A surface that mixes exposed hydrocarbon with charged groups asks two things of a binder: cover the nonpolar side chains, and leave each charge either a partner or access to water. The site on venom protein 59.1 from Lychas mucronatus posed this problem, with phenylalanines, leucines and isoleucines lying among histidine, glutamate and arginine residues. The binder was an antibody Fv. All structures and binding effects described here were predicted by computation, and none was measured.

Target sequence: EQECNCDKSCEPVKDCTFGTAMDKCGCCEVCAVGIGHFCGKFFNNAVCAEGLKCAKLGEGADGEALEICLRA

Starting design: VH: QVQLQESGPGLVKPSQTLSLTCSFSGFSLSTSEDISGWIRQPSGKGLEWLAHILYKDLKAYNPSLKSRLTISKDTSKNQVSLKITSVTAADTAVYFCAHGDNYAGTFEYWGQGTLVTVSS VL: DIQMTQSTSSLSASVGDRVTITCRASQSINELLNWYQQKPGKAVKLLIYYADNLESGVPSRFSGSGSGTDYTLTISSLQQEDFATYFCQQFNLNNNTFGQGTKLEIK

Here is the predicted structure of the unmutated complex.
């Protein structure tokens, strides 16, 4: 689990196909992922584009929540 | 530019194992959070999903065919493969590979398909 | 397992018509549904993903709608190049199911 620490500098973002969103901790702006794309903890903490929510589709073999971006 | 190319034997005798390979260009399988799958179409019929392999090598198979199917990924060759054991004439079809970048179940890119005929 | 039914296997229409193709799931699928176009001798083409999102490069006359168990693909003004077979596809982590296809033919 990633510990939130907003003291670190943010990497710049460019050419975000689905726009930008704040990262999980609210520290940095990151490129968002679009509808139907994998998101959340087990997918590099990917954040869904505006108007979408990261929702559980099911579980993997190890019990990890497998999530995709759905309409809010 | 993402491109997919199926490679297969063309003709296979009954009871043999059918081996198919999908070669990818325009991206690397080792770095993508994606789905790759195999779909077939017998002449004049609809599309039938066979198998897919997802992020972290999560595999799924068509339940009616599961005992005969094996999907695998070779990131060093940038390829996804399918084996179908104990083939019969019912396995005669055009075989497609397909891929979705960062999708859980959407096949954004498809190969042109390769015809496999099972015949004595 | 989820069954996908395209109740119309063949549909006749004229250039300029508004055409609707339907797809019904045996249970709710939460809009996890795609639409594909297939023409003879061509690679299958994604048209609509996640029920109503238009794929890049697909003409705006195509649209998707639906929720729960009932989904539609609409072509607002049919063009000559739209005569093809159309498939819906539902997905989840463990399975994919295509409808049997709807062939759109010249009336």
């Amino acid at each position: 689990e990633q510990e939130c620490n907003c003291d670190k500098s943010c990497e710049p973002v460019k050419d975000c196909t689905f726009g930008t969103a704040m990262d999980k901790c609210g520290c940095c702006e990151v490129c968002a992922v679009g509808i139907g794309h994998f998101c959340g903890k087990f997918f590099n903490n990917a954040v869904c584009a505006e108007g979408l929510k990261c929702a559980k589709l099911g579980e993997g073999a190890d019990g990890e929540a497998l999530e995709i971006c759905l309409r809010a | 530019q993402v491109q997919l190319q199926e490679s297969g034997p063309g003709l296979v005798k009954p009871s043999q194992t059918l081996s198919l390979t999908c070669s990818f260009s325009g991206f690397s399988l080792s770095t993508s959070e994606d789905i790759s799958g195999w779909i077939r179409q017998p002449s004049g019929k609809g599309l039938e999903w066979l198998a897919h392999i997802l992020y972290k090598d999560l595999k799924a198979y068509n339940p009616s065919l599961k005992s005969r199917l094996t999907i695998s990924k070779d990131t060093s060759k940038n390829q996804v493969s399918l084996k179908i054991t104990s083939v019969t004439a019912a396995d005669t079809a055009v075989y497609f590979c397909a891929h979705g970048d960062n999708y859980a179940g959407t096949f954004e890119y498809w190969g042109q398909g390769t015809l496999v005929t099972v015949s004595s | 397992d989820i069954q996908m039914t395209q109740s119309t296997s063949s549909l006749s229409a004229s250039v300029g018509d508004r055409v609707t193709i339907t797809c019904r799931a045996s249970q709710s699928i939460n809009e996890l549904l795609n639409w594909y176009q297939q023409k003879p001798g061509k690679a299958v083409k994604l048209l609509i993903y996640y029920a109503d999102n238009l794929e890049s490069g697909v003409p705006s006359r195509f649209s998707g709608s639906g929720s729960g168990t009932d989904y539609t693909l609409t072509i607002s003004s049919l063009q000559q190049e739209d005569f093809a077979t159309y498939f819906c596809q539902q997905f989840n982590l463990n399975n994919n199911t295509f409808g049997q296809g709807t062939k759109l033919e010249i009336k």

Numbering runs sequentially along each chain and follows no antibody convention. Binder residues are marked heavy or light, and unmarked residues belong to the target.

At the start, heavy L54 and heavy A104 lay against F38, heavy Y55 against F43, and heavy N102 and heavy Y103 against H37. The light chain covered I35, L57, G58 and L66, while light E31 and light D52 formed salt bridges with R71. Each trial altered the best design so far, called the parent.

Trial 1 made heavy Y55->F in CDR-H2: predicted binding held steady versus the parent. The tyrosine had rested on F43, and the phenylalanine kept that contact while also reaching F42. The hydroxyl appeared dispensable at this stage, but its removal brought no advantage, and the starting design remained the parent.

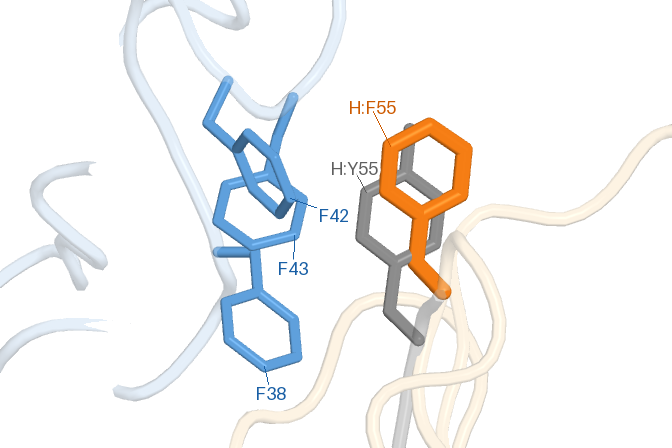
Heavy Y55->F is shown with the old side chain in gray, the new one in orange, and target F38, F42 and F43 in blue. Here and below, any dashes link polar atoms that lie close in one sampled model; the description keeps to bonds found in a majority of the models.

In trial 2, the CDR-H3 variant heavy N102->Q with heavy Y103->T, assessed against the target, gave a predicted gain in affinity. Both old side chains had leaned on H37. The longer glutamine kept that contact and added a hydrogen bond, whereas the small threonine only grazed G36 and F38. Either the new bond or the removal of a bulky ring could have helped. Both substitutions were carried forward.

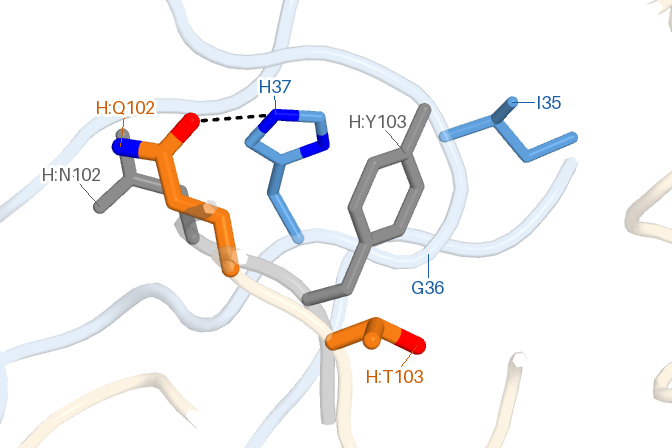
Heavy N102->Q and heavy Y103->T appear beside target I35, G36 and H37.

The trial 3 variant, heavy L54->Y in CDR-H2 with light N92->Y in CDR-L3, was seemingly no different as a binder when modelled with the target. The new rings settled on F38 and L57, respectively, where the old residues had made little or no contact. However, the pose shifted and light L93 left L57 and G58, so gains and losses may have cancelled. Neither substitution was kept.

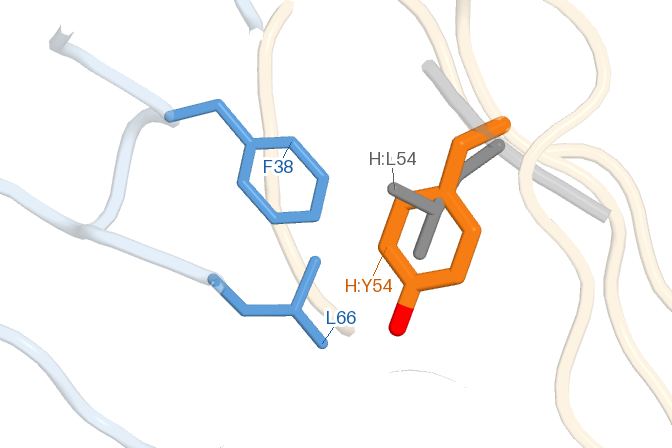
Heavy L54->Y is shown near target F38 and L66, with the old binder laid onto the new pose.

When heavy L58->F was introduced into CDR-H2 in trial 4, predicted binding held steady. Leucine had touched G60 and L66, but the larger, flatter phenylalanine met only G60. Elsewhere, R71 exchanged its salt bridge with light E31 for a hydrogen bond with light N53. The added bulk offered no evident benefit, and leucine stayed.

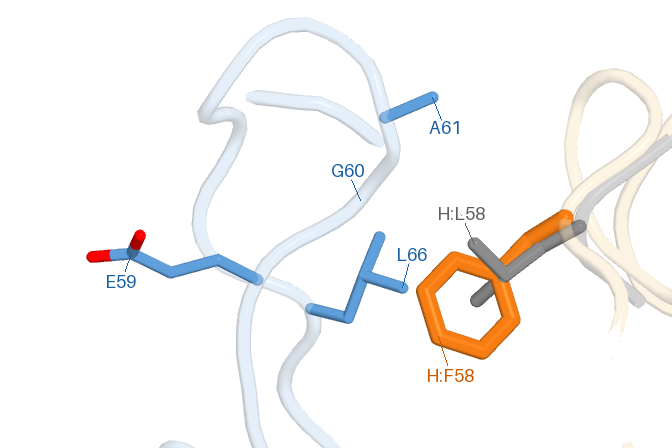
Heavy L58->F is drawn with target E59, G60, A61 and L66.

Predicted affinity stayed the same in trial 5, which repeated heavy Y55->F on the current parent. Here the tyrosine had contacted both F43 and L66, and phenylalanine retained only F43. A new salt bridge between heavy K56 and D62 may have offset that loss. The parent was unchanged.

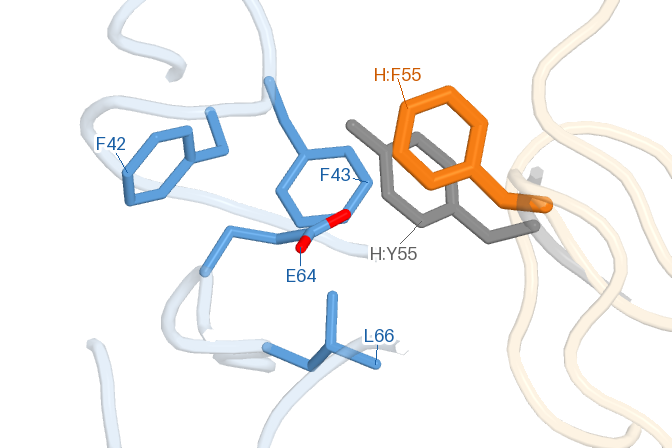
Heavy Y55->F appears among target F42, F43, E64 and L66.

Trial 6 made heavy A104->D in CDR-H3: predicted binding deteriorated versus the parent. The alanine had sat against F38, but the aspartate variant could not be placed reliably on the target, leaving its contacts unknown. A plausible cause was the cost of stripping water from a carboxylate beside a nonpolar ring. Alanine was retained.

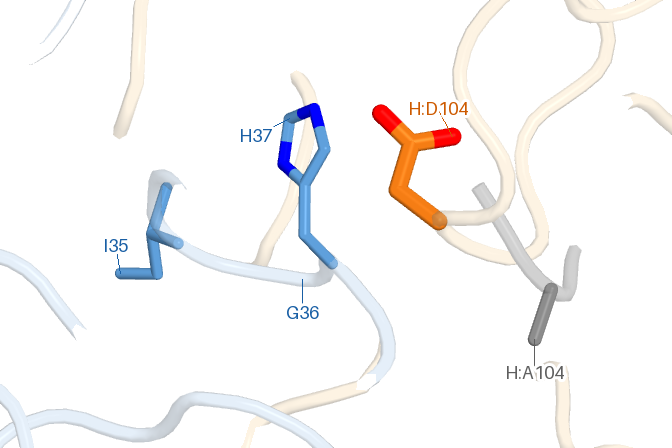
Heavy A104->D is shown near target I35, G36 and H37, with the old binder superimposed on the new pose.

In trial 7, heavy Q102->N in CDR-H3 with light N95->Y in CDR-L3 gave no change in computed affinity. Asparagine lay against H37 and hydrogen-bonded to it just as glutamine had, and light position 95 made no lasting contact with either side chain. Either amide therefore seemed able to serve H37 in this setting. The parent stood.

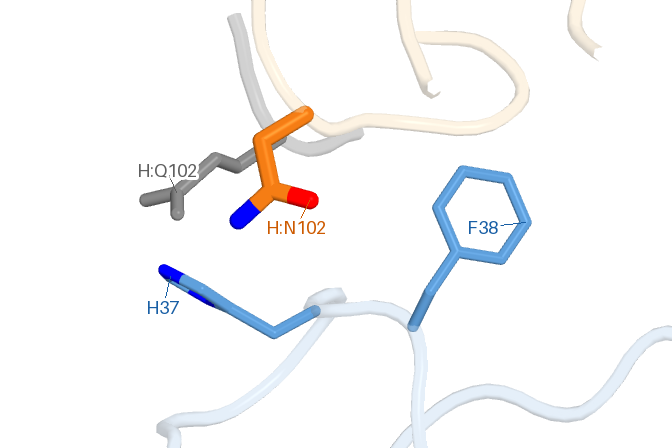
Heavy Q102->N is drawn beside target H37 and F38.

The trial 8 variant, heavy T103->I in CDR-H3 with light Y49->F in the framework, was seemingly a stronger binder in the modelled complex. The faint contacts of heavy position 103 moved from G36 and F38 to I35 and G36, while light position 49 brushed I35 before and after. Light Y50 gained I68, and light E31 lost its salt bridge. Each substitution removed a hydroxyl near I35, which may have suited that nonpolar patch, although neither could be credited alone. Both entered the parent.

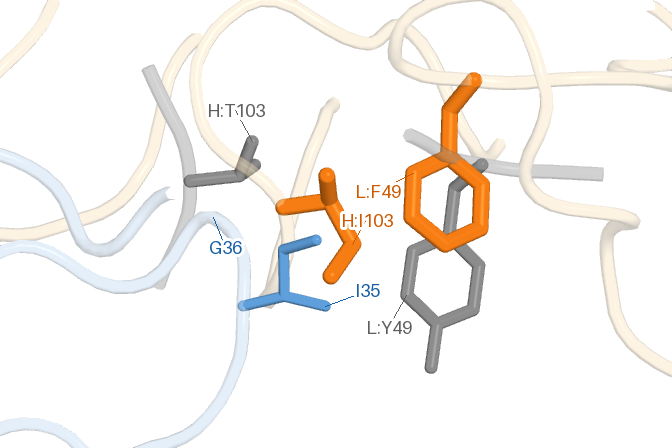
Heavy T103->I and light Y49->F appear with target I35 and G36.

When heavy I103->Y in CDR-H3 and light E31->D in CDR-L1 were introduced in trial 9, predicted binding declined. The tyrosine lay on H37, whereas isoleucine had skimmed I35 and G36, and neither acid at light position 31 held a steady contact. Light Y50 lost I68 and L70, and heavy Y55 lost L66. Accommodating the ring may have disturbed packing elsewhere, consistent with trial 2, but neither trial isolated it. The pair was discarded.

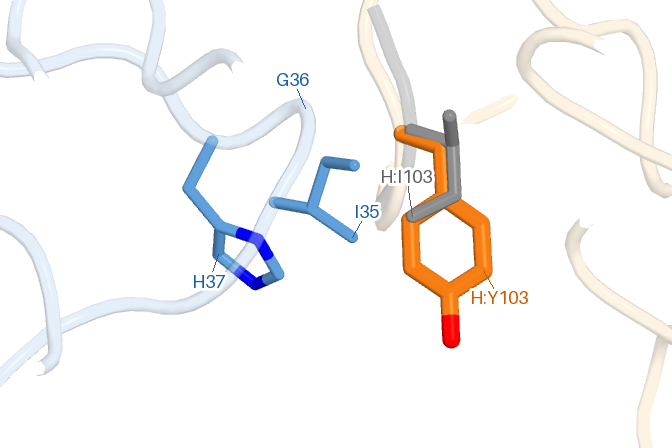
Heavy I103->Y is shown against target I35, G36 and H37.

Predicted affinity went down in trial 10 for heavy E33->M in CDR-H1 with heavy Q102->S in CDR-H3. Methionine contacted F43 where glutamate had contacted F38, and the serine residue made a backbone hydrogen bond to H37, which glutamine had only grazed in this parent. Light Y50 again lost I68 and L70, and heavy Y55 lost L66. The new bond apparently did not repay the lost hydrophobic cover, and the parent was kept.

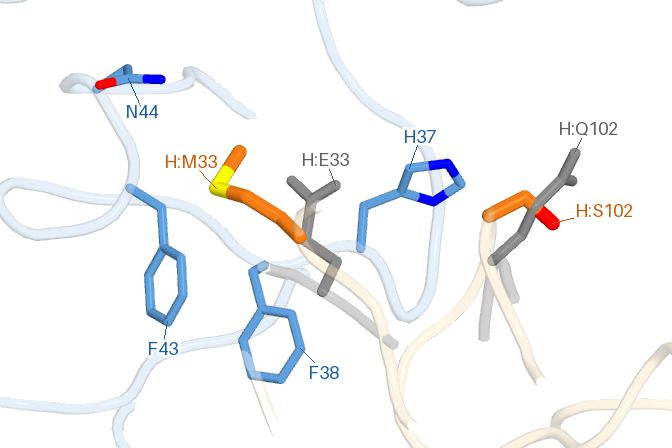
Heavy E33->M and heavy Q102->S are drawn with target H37, F38, F43 and N44.

Trial 11 made heavy Q102->L alone: predicted binding deteriorated versus the parent. Like glutamine, leucine made only glancing contact with G36 and H37, though it also brushed F38. Light Y50 lost I68. Because a leucine side chain cannot hydrogen-bond, the result suggested that this CDR-H3 position preferred a polar group beside the histidine. Glutamine stayed.

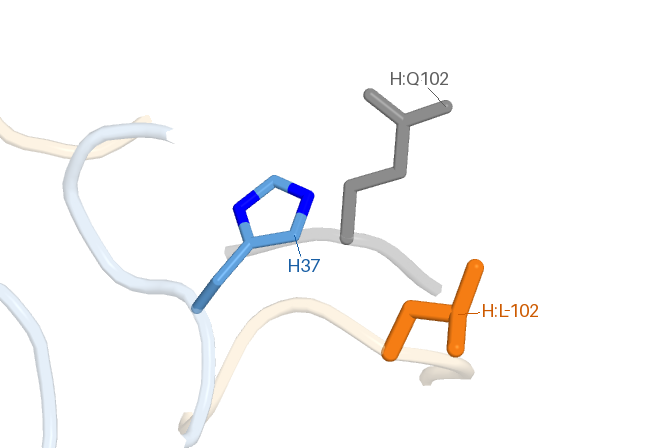
Heavy Q102->L appears next to target H37.

In trial 12, light L32->M in CDR-L1 with light Y50->I in CDR-L2 gave no change in predicted affinity. Isoleucine kept the tyrosine's contacts with I35 and G36 but fell short of I68 and L70. Methionine settled on I68, which leucine had only skimmed, so one substitution may have covered for the other. Neither was adopted.

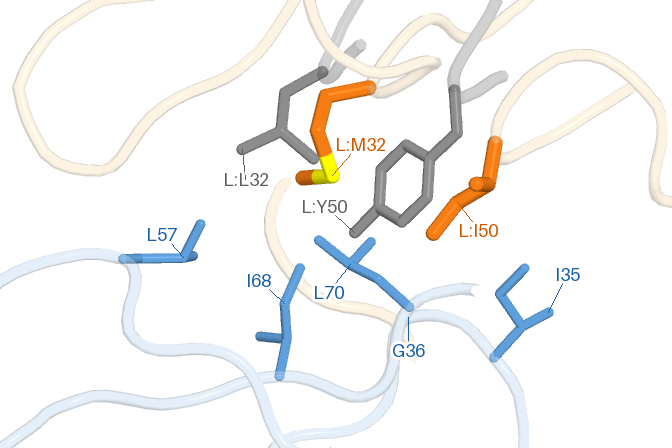
Light Y50->I and light L32->M are shown with target I35, G36, L57, I68 and L70.

The trial 13 variant, heavy Q102->T in CDR-H3 with light N30->M in CDR-L1, was seemingly no different as a binder when modelled. Threonine sat more firmly on H37 than glutamine had, and methionine just reached L57 and L70 from a previously unengaged position. Nearby, heavy A104 lost its backbone hydrogen bond to G36 and ceded F38 to heavy I103. The loop seemed to have traded contacts evenly, and the parent remained.

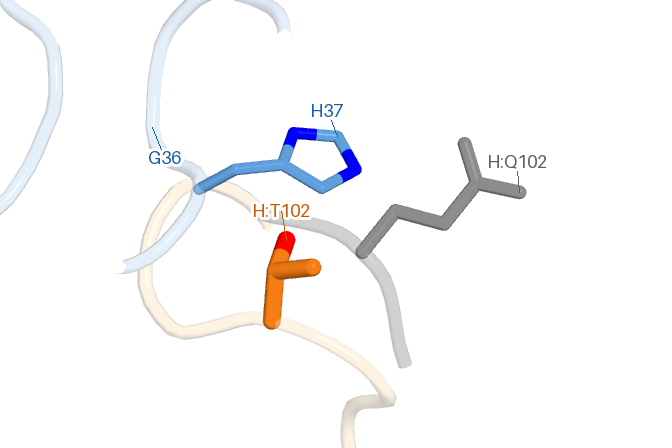
Heavy Q102->T is drawn beside target G36 and H37.

When heavy E33->D in CDR-H1 and light D52->Y in CDR-L2 were introduced in trial 14, predicted binding held steady. The shorter acid still touched F38. The tyrosine replaced a salt bridge to R71 with a hydrogen bond and packing, a reasonable exchange because arginine can pair with aromatic rings as well as carboxylates. The substitutions were not retained.

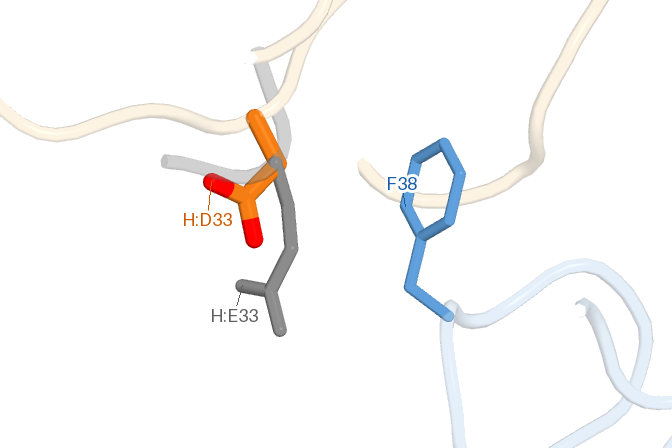
Heavy E33->D appears against target F38.

Predicted affinity stayed the same in trial 15 for light N53->Y in CDR-L2 with light L93->Y in CDR-L3. Light position 53 gave up a hydrogen bond to R71 and lay on I35. Light Y93 kept L57 and L66, left G58, reached F38, F43 and I68, and hydrogen-bonded to the E67 backbone. Yet heavy Y55 lost L66 and light Y50 lost G36 and I68, so the new rings may partly have displaced existing packing. The parent was kept.

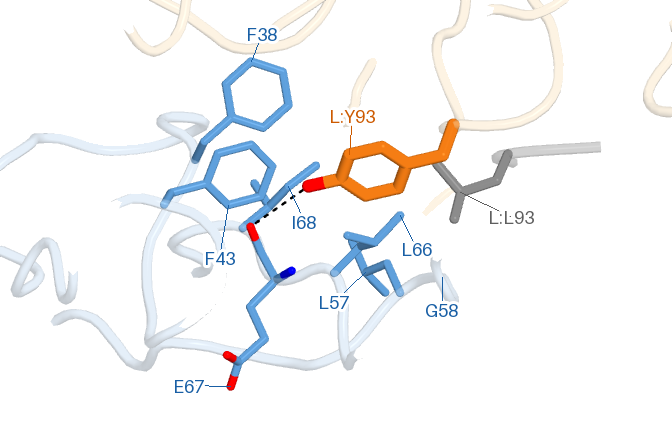
Light L93->Y is shown among target F38, F43, L57, G58, L66, E67 and I68.

Trial 16 made light L32->K in CDR-L1: predicted binding improved over the parent. Leucine had only brushed L57, I68 and L70, whereas lysine lay against L57. Light E31 regained its salt bridge with R71, and heavy L58 and heavy I103 closed onto A61 and G36, respectively. Lysine can pack through its methylene groups while leaving its charged tip in water, which may have suited this location. The substitution was carried forward.

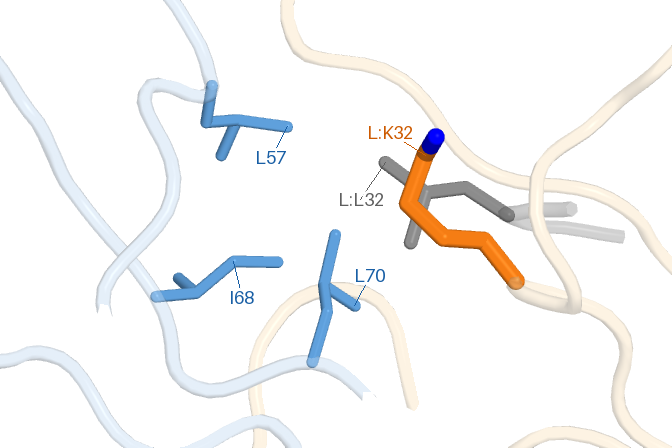
Light L32->K is drawn with target L57, I68 and L70.

In trial 17, heavy Y55->M in CDR-H2 with light Y50->N in CDR-L2 gave a large loss in predicted affinity. Heavy Y55 had covered F43, E64 and L66 and hydrogen-bonded to E64, while light Y50 had spanned I35, G36, I68 and L70. With both replaced, no dependable binding geometry emerged. Removing two broad contact surfaces at once probably explained the loss, but their shares could not be separated. Both tyrosines stayed.

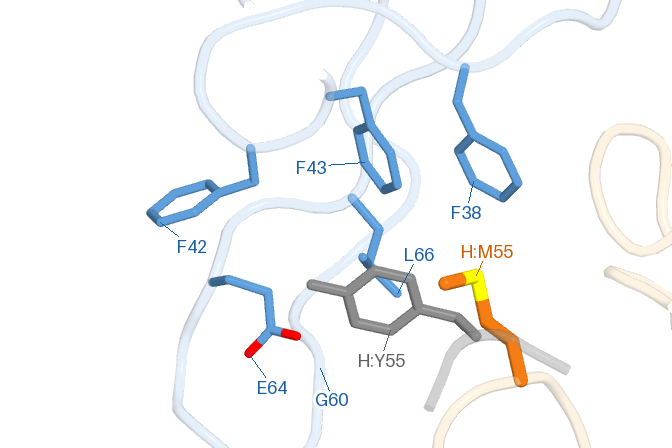
Heavy Y55->M appears with target F38, F42, F43, G60, E64 and L66.

The trial 18 variant, heavy A104->Y in CDR-H3 with light F49->V in the framework, was seemingly a weaker binder in the modelled complex. Tyrosine preserved alanine's backbone hydrogen bond to G36 and its contact with F38, and extended to L57 and I68. Valine, however, lost the phenylalanine's hold on I35. Heavy E33 also left F38 and F43, and heavy Y55 lost its hydrogen bond to E64. Crowding by the new ring, exposure of I35, or both could have been responsible, and the pair was dropped.

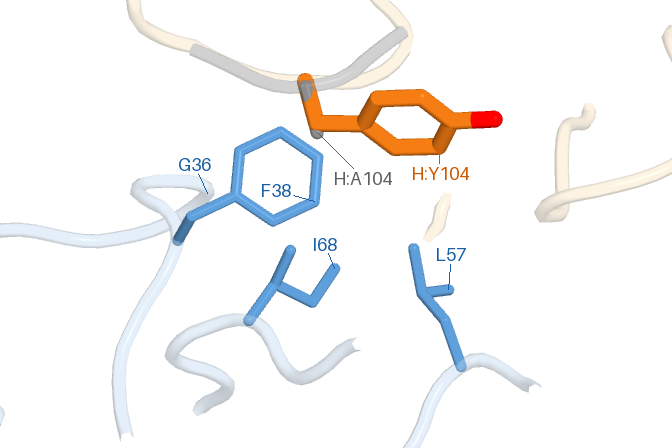
Heavy A104->Y is shown near target G36, F38, L57 and I68.

The best design was therefore the one from trial 16, which differed from the start by heavy N102->Q, heavy Y103->I, light L32->K and light Y49->F. It was predicted to bind far better than the starting design, although confidence in its modelled interface was only moderate.

Final design: VH: QVQLQESGPGLVKPSQTLSLTCSFSGFSLSTSEDISGWIRQPSGKGLEWLAHILYKDLKAYNPSLKSRLTISKDTSKNQVSLKITSVTAADTAVYFCAHGDQIAGTFEYWGQGTLVTVSS VL: DIQMTQSTSSLSASVGDRVTITCRASQSINEKLNWYQQKPGKAVKLLIFYADNLESGVPSRFSGSGSGTDYTLTISSLQQEDFATYFCQQFNLNNNTFGQGTKLEIK

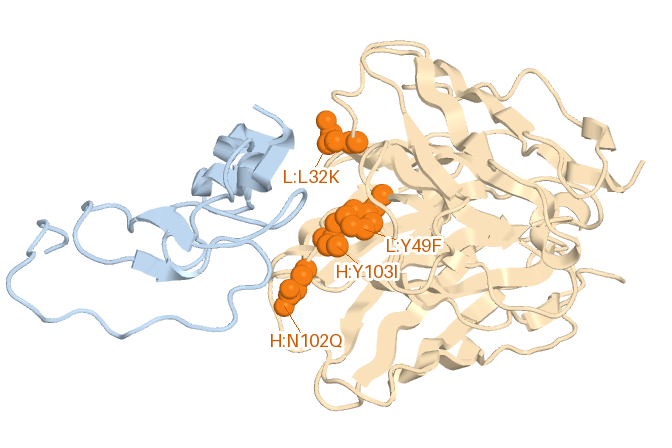
The whole final complex is shown with the target in pale blue, the binder in pale orange, and side chains that differ from the start as orange spheres.

Overall, the predictions favored broad nonpolar cover supported by a few polar pairings. Aromatic rings carried much of the interface, with heavy Y55 over F43 and L66 and light Y50 across I35, G36, I68 and L70. Light F49 added cover on I35, and light F91, light L93 and the long side chain of light K32 gathered on L57. Among the charges, R71 paired with light E31 and light D52, and E64 with heavy K56.

Along the target loop from G36 to F38, the predictions favored a polar side chain such as an amide at heavy position 102, a medium-sized aliphatic one at heavy position 103, and a small, uncharged one at heavy position 104. They disfavored leucine at heavy position 102 and aspartate at heavy position 104. On the less certain evidence of paired substitutions, they also argued against tyrosine at heavy positions 103 and 104, a short side chain at light position 49, and losing the rings of heavy Y55 and light Y50 together. Larger side chains that gained contacts while other residues lost theirs generally brought no predicted advantage.